User: How can a small protein grip a site where greasy methionine, leucine and phenylalanine side chains sit among aspartates and asparagines? The target is a DJ-1/PfpI domain-containing protein from Bacillota, possibly just one domain of it, and the binder is a 69-residue minibinder.

Target: MKALVLFANGFEEVEAITQVDFLRRGGIDVTAASIHNDKRVVGAHNIPVEADALLTDVNADEYSIVVLPGGMDGMLNLGGSKEVVAILKKFNEAGKWVAAICASPSILGDNGLVEGKRCTCYPGFEDHMKGGKTCTNEVVVDGNIITSRGPGTSIAFALKMIELLKDKETAIEVGKDCLYLD

Starting binder: QSEYQKLSPEEKEQFKKEYPNGFKSPKFAKYFQYGGNEEAVDQIFANEDTAERAFKIYTSLAKKFLKNQ

A model of the two together, with the target as the first chain:
């Protein structure tokens, strides 16, 4: 199982790094991919990271899930990338997992991926979830779409992805090892 | 024609200057993450479609703030 986690300048550091960290703990092969022409990506709170690869150098067909961290500016840069939008549509058409947290679920709304589906987002973004049935659950799975709410739901979001990609037992083990679960 | 497209070039430039201050404004703190970086903002405003999206979201969030006061 391979996971593609997308990094754009302005990304929310907790949301992005938690997914990379926790998915790897779950035994998932994670590529942190910069959507820019530089592996150095700077978060919304000025924490720089070195991505594993540039998105343009990645073969997205090899991945089982694409993950969109939030951050208002990060979301706008992700959604403004034709390459990112094309990957989202291709994954959705193939029935592959599409996961977004915080402001980034609105990218799915903009591109028709949540029509008629239950979903969640950061409070205030509900009007940008076009066609979606928004709710306030911490993590929502409907079909191939996984959505979550913000930095404080990042671990729950990661553990759900581990459950779906591997199994519930692995997700529980990671959650206990990280002292998130009892 | 969107509300952003109706703006004059001067108004668009003023919005670009205003946008990062919204992140630092107590009035909008709950809608925007504190902090940000000049490079992220420059990248948003280098693309007209992305700048339009930024305007739409910014004004939508501002309207919710005024409605709830």
């Amino acid at each position: 199982m391979k996971a593609l986690v997308l990094f754009a300048n302005g990304f929310e550091e907790v949301e992005a790094i938690t997914q990379v960290d926790f998915l790897r703990r779950g035994g998932i092969d994670v590529t942190a991919a910069s959507i820019h022409n530089d592996k150095r990506v700077v978060g919304a709170h000025n924490i720089p990271v070195e991505a594993d690869a540039l998105l343009t150098d990645v073969n997205a067909d090899e991945y089982s899930i694409v993950v969109l961290p939030g951050g208002m500016d990060g979301m706008l840069n992700l959604g403004g990338s034709k390459e990112v939008v094309a990957i989202l549509k291709k994954f959705n058409e193939a029935g592959k997992w599409v996961a977004a947290i915080c402001a980034s679920p609105s990218i799915l709304g903009d591109n028709g991926l949540v029509e008629g589906k239950r979903c969640t987002c950061y409070p205030g973004f509900e009007d940008h979830m076009k066609g979606g049935k928004t709710c306030t659950n911490e993590v929502v799975v409907d079909g191939n779409i996984i959505t979550s709410r913000g930095p404080g739901t990042s671990i729950a979001f990661a553990l759900k992805m581990i459950e779906l990609l591997k199994d519930k037992e692995t997700a529980i083990e990671v959650g206990k090892d990280c002292l998130y679960l009892d | 024609q969107s509300e952003y497209q109706k703006l004059s070039p001067e108004e668009k430039e003023q919005f670009k200057k205003e946008y990062p201050n919204g992140f630092k404004s107590p009035k909008f703190a709950k809608y925007f993450q504190y902090g940000g970086n000049e490079e992220a903002v420059d990248q948003i405003f280098a693309n007209e479609d992305t700048a339009e999206r930024a305007f739409k979201i910014y004004t939508s969030l501002a309207k919710k703030f005024l409605k709830n006061q």

Expert: It has to cover the nonpolar groups while giving the polar ones partners to replace the water they lose. All structures and binding effects here are computed, and none is measured in a laboratory. Each variant is compared with the parent, the best design so far, and every swap is in the binder.

User: What happens with F23L and S60W?

Expert: The pair is predicted to impair binding severely. In the binder's fourth helix, Ser60 hydrogen-bonds to target His128, while tryptophan gives up that bond and lies against target Gly124 and Asp127. Position 23, in the first helix, has no steady contact either way. The bulky ring may fit poorly, though the swaps cannot be separated.

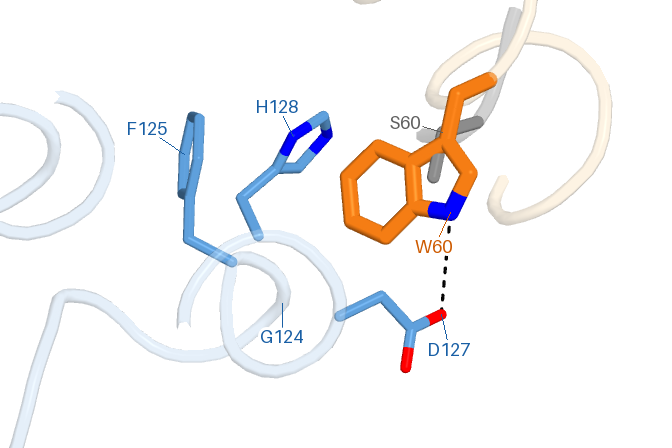
S60W near target Gly124, Asp127 and His128, with the old side chain gray, the new one orange and target residues blue. Only one of the repeated predictions is pictured each time, with dashes for its possible hydrogen bonds; the text goes by what most predictions agree on, which may be fewer bonds.

User: And N37H with L61V?

Expert: These are predicted to impair binding sharply too. The binder's loop residue Asn37 hydrogen-bonds to the target backbone at Val42 and Gly43, whereas histidine only rests against Val42. In the fourth helix, the shorter valine loses Leu61's contact with target Gly124. Either loss could matter.

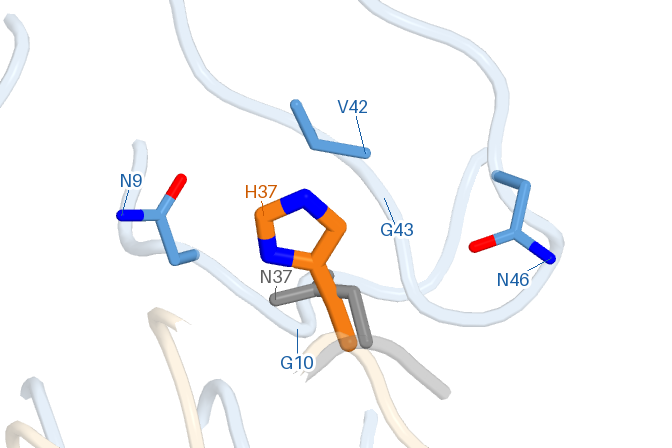
N37H beside target Val42, Gly43 and Asn46.

User: How do Y19M and A40S fare?

Expert: They are predicted to impair binding badly. Tyr19, in the binder's first helix, hydrogen-bonds to target Asp73 and leans on it and Leu76. Methionine has no hydroxyl and hardly reaches Asp73. In the third helix, Ser40 adds its own bond to Asp73 but loses alanine's backbone bond to target Asn77, and apparently does not compensate.

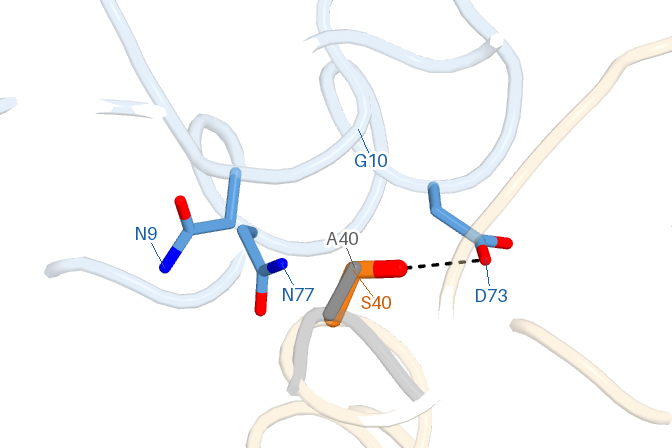
A40S among target Asn9, Asp73 and Asn77.

User: What about Q33S, G35W and R53H?

Expert: Together they are predicted to impair binding heavily. Arg53, in the binder's fourth helix, forms a salt bridge with target Asp110 and a hydrogen bond to His128. Histidine, shorter and mostly neutral, keeps only a hydrogen bond to Asp110 and contact with Leu76. The binder's loop gains hydrogen bonds, from Ser33 to target Asp73 and from Trp35's backbone to target Asn46, without rescuing the variant.

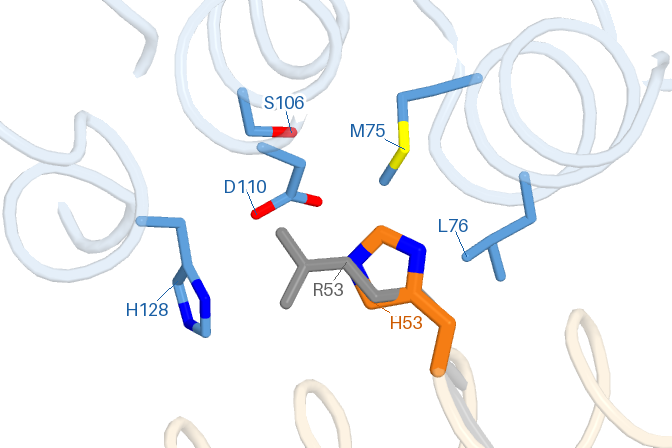
R53H near target Leu76, Asp110 and His128.

User: Suppose the third helix takes V41I and Q43A.

Expert: That is predicted to impair binding. The binder's Gln43 touches and hydrogen-bonds to target Asn9, which alanine cannot reach. Position 41 only grazes target Asp73 with either side chain, so the lost amide is a plausible cause.

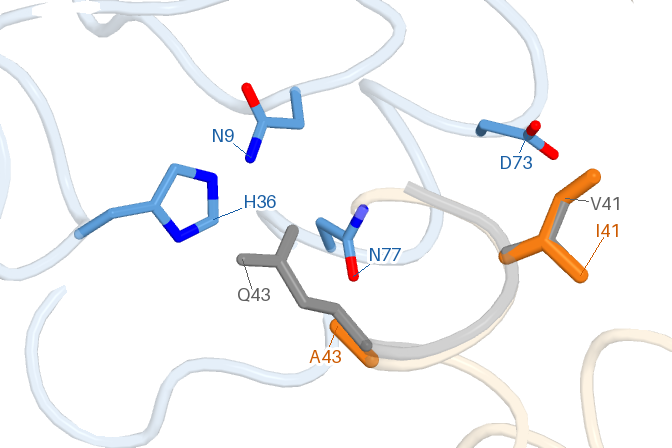
Q43A and V41I near target Asn9, Asp73 and Asn77.

User: What do A40Y and R53L do?

Expert: They are predicted to impair binding. The binder's Tyr40 reaches target Gly10 and hydrogen-bonds to the backbone of Val42 and Gly43, but the binder's Asn37 loses its own bond to Val42. Leu53 lies against target Leu76 and Gly79 and offers nothing polar to Asp110 or His128, which may outweigh the added packing.

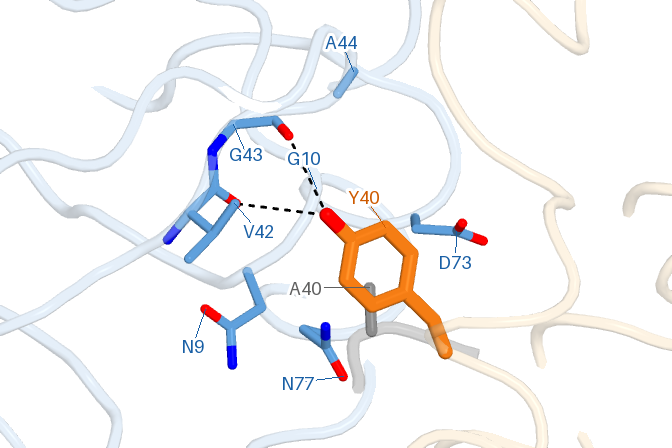
A40Y among target Asn9, Gly10, Val42 and Gly43.

User: And three valines, F32V, G36V and S60V?

Expert: The set is predicted to impair binding greatly, and no reliable bound arrangement emerges. In the parent, the binder's loop residue Phe32 touches target Met72, Gly36 skims target Asn46, and Ser60 bonds to target His128. Valine lacks the ring, the flexibility and the hydroxyl, but there are no trustworthy new contacts to show which matters.

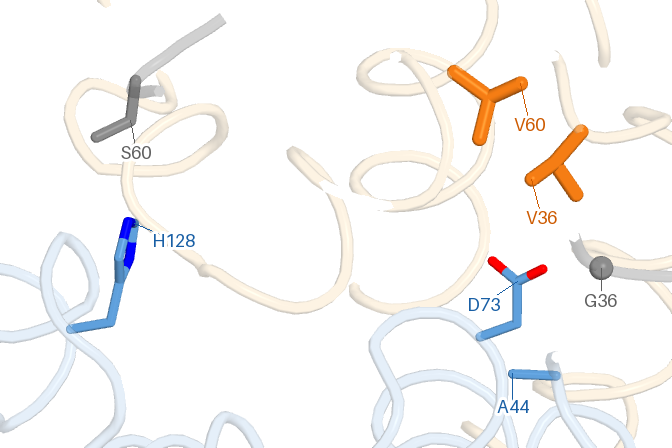
G36V and S60V, with the variant laid onto the parent's pose, near target Ala44, Asp73 and His128.

User: How about R53Y with F55Y?

Expert: This pair is predicted to improve binding, and the variant becomes the parent. The binder's Tyr53 gives up arginine's salt bridge but nestles against target Met75, Leu76, Gly79 and Ile107, hydrogen-bonding to Asp110 and the Ser106 backbone. A ring with a polar tip seems to suit this greasy hollow with its acidic edge. The binder's Lys56 now pairs with target Asp110, and its Asp49 with target Lys82. Position 55 has no steady contact before or after.

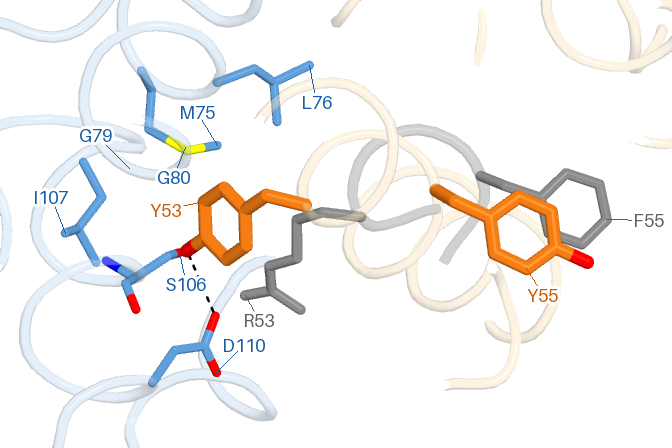
R53Y and F55Y, shown with target Met75, Leu76, Ser106, Ile107 and Asp110.

User: What comes of Y53W and A54N?

Expert: They are predicted to impair binding drastically, leaving no dependable model of the complex. Tryptophan is larger than the binder's Tyr53 and lacks its hydroxyl, while asparagine puts a polar group where Ala54 meets target Leu76. Crowding at either position is possible, but that is inference.

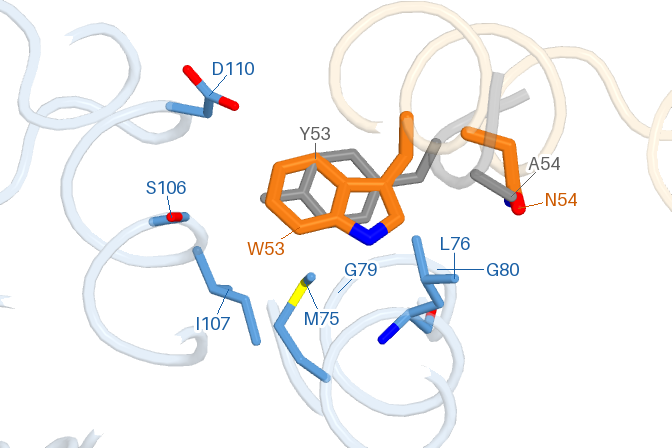
Y53W and A54N, shown with target Met75, Leu76, Ile107 and Asp110.

User: And T50V with Y53R?

Expert: The combination is predicted to impair binding. The binder's Arg53 regains its salt bridge with target Asp110 but abandons Met75, Gly79 and Ile107, and the binder's Lys56 loses its own bridge. One helical turn away, Val50 touches target Leu76 and Gly80 where threonine touched Asn77. This supports tyrosine at 53 without isolating it.

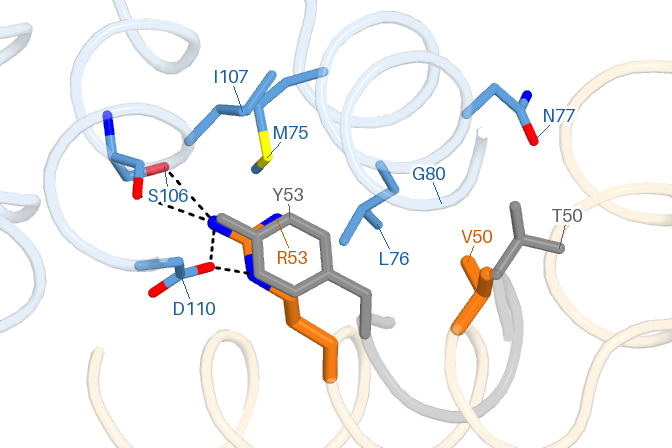
Y53R and T50V near target Leu76, Asn77, Gly80 and Asp110.

User: What about Y31N, Y53H and K56D?

Expert: These are predicted to impair binding. Tyr31, in the binder's second helix, lies on target Tyr122 and Phe125, while asparagine makes just a backbone hydrogen bond to Tyr122. The binder's His53 retains only target Leu76 and Asp110. At 56, aspartate removes the salt bridge to Asp110 and may repel it.

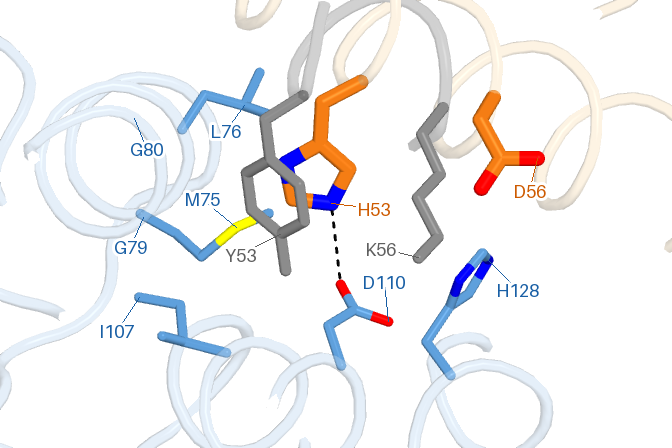
Y53H and K56D near target Leu76, Asp110 and His128.

User: How do Y31R, A40I and K56G turn out?

Expert: They are predicted to impair binding steeply. The binder's Arg31 has no steady contact, and Gly56, a poor helix former, cannot bridge to target Asp110. Ile40 keeps target Asn9 and Asp73 and adds Gly10, but loses the backbone bond to Asn77. The binder's Tyr19 also lets go of target Asp73 and Leu76, so the blame is hard to place.

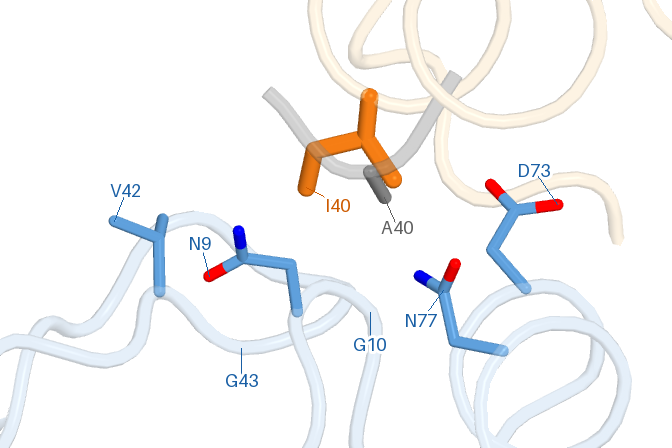
A40I among target Asn9, Gly10, Asp73 and Asn77.

User: What happens with F23M and L61I?

Expert: They are predicted to improve binding, giving a new parent. The binder's flexible Met23 reaches target Met72, where phenylalanine made no steady contact. Position 61 touches target Phe125 as leucine or isoleucine, and the binder's Phe32 settles onto target Tyr122 and Phe125. Fuller cover of this nonpolar patch is a likely reason.

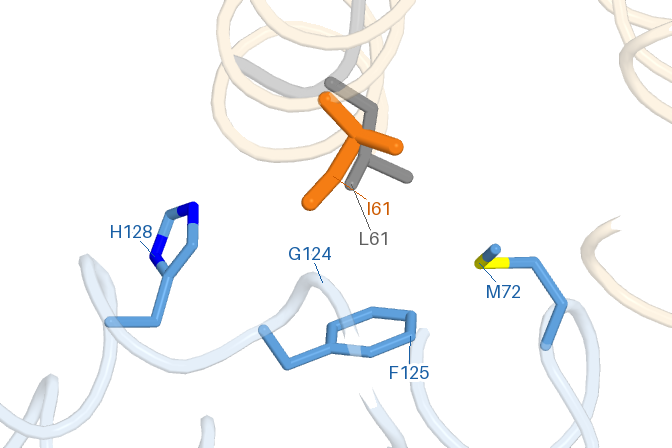
L61I beside target Met72, Gly124 and Phe125.

User: And F32L with K64R?

Expert: That pair is predicted to impair binding. The binder's Leu32 keeps target Phe125 but loses Tyr122. In the fourth helix, Arg64 forms salt bridges with target Glu126 and Asp127, where lysine paired only with Asp127. Extra charge pairing, probably exposed to water, may be worth less than the ring's packing.

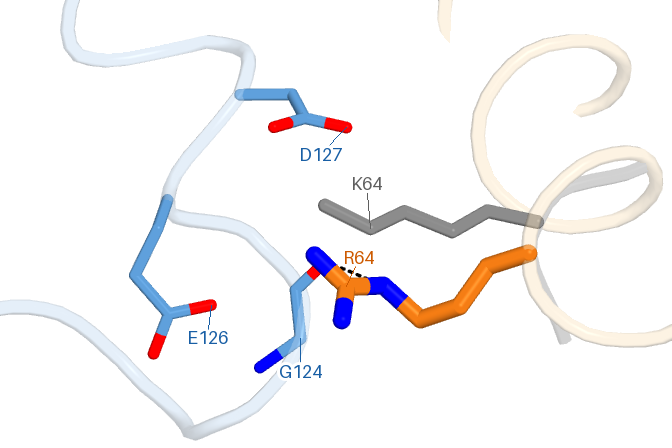
K64R near target Gly124, Glu126 and Asp127.

User: What do Y34H and K56A do?

Expert: They are predicted to impair binding severely. The binder's loop residue Tyr34 covers target Met72 and hydrogen-bonds to Asp73, while histidine only brushes Asp73 and Ala44. Ala56 loses the bridge to target Asp110, and the binder's Phe32 leaves target Tyr122 and Phe125. Every replacement of Lys56 so far loses ground, though always alongside other swaps.

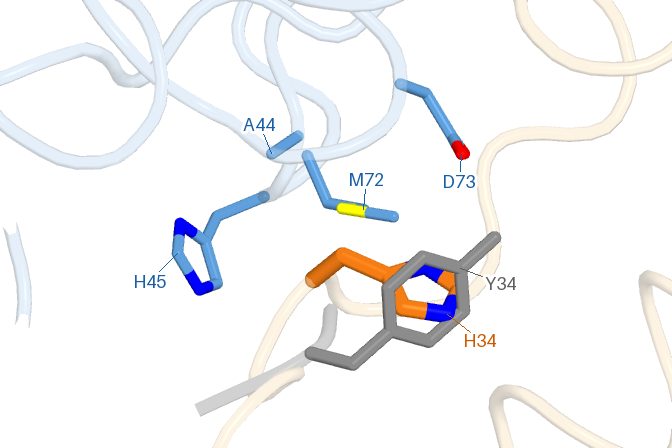
Y34H near target Ala44, Met72 and Asp73.

User: How about G35V, A40I and I61L?

Expert: The trio is predicted to improve binding and is carried forward. The binder's Val35 rests on target His45, which glycine scarcely touched. Ile40 adds target Val42 to Asn9 and Asp73, though it loses the backbone bond to Asn77, and Leu61 touches target Met72 as well as Phe125. The binder's Asn37 shifts its hydrogen bonding to target Asn46. Added packing may explain the gain, but A40I also appears in a much poorer variant, so it earns no credit alone.

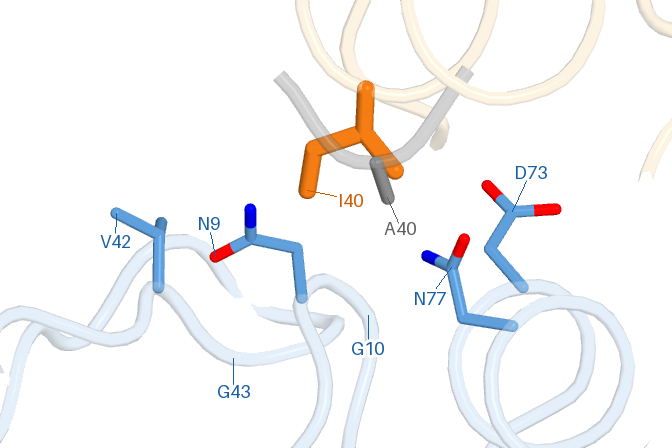
A40I among target Asn9, Val42 and Asp73.

User: Which design is best overall?

Expert: That last variant, which differs from the start by F23M, G35V, A40I, R53Y and F55Y. It is predicted to improve binding greatly over the starting design, and its interface is modelled with confidence.

Final binder: QSEYQKLSPEEKEQFKKEYPNGMKSPKFAKYFQYVGNEEIVDQIFANEDTAEYAYKIYTSLAKKFLKNQ

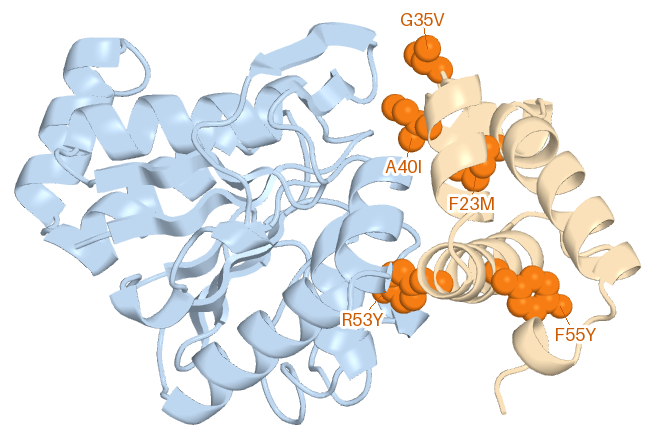
The whole final complex, with the target pale blue, the binder pale orange and side chains that differ from the start as orange spheres.

User: So what does this target want from a binder?

Expert: The predictions favor broad nonpolar cover with well-placed polar tips, though swaps made in groups leave individual roles uncertain. At binder position 53 they favor tyrosine, filling the hollow by target Met75, Leu76 and Ile107 and bonding to Asp110, with Lys56 supplying the opposite charge. Binder Tyr19 and Tyr34 similarly cover target Met72 while bonding to Asp73.

Around target Met72, Tyr122 and Phe125, the favored binder residues are Met23, aromatic rings at 31 and 32, and leucine or isoleucine at 61. Val35 and Ile40 extend the packing to target His45 and Val42, while binder Asn37 and Ser60 provide compact hydrogen-bonding groups for target Asn46 and His128.

The predictions argue against shrinking those aromatic residues, removing the positive charge at 56, enlarging Ala54 or Ser60, and trading close packing for an extra salt bridge.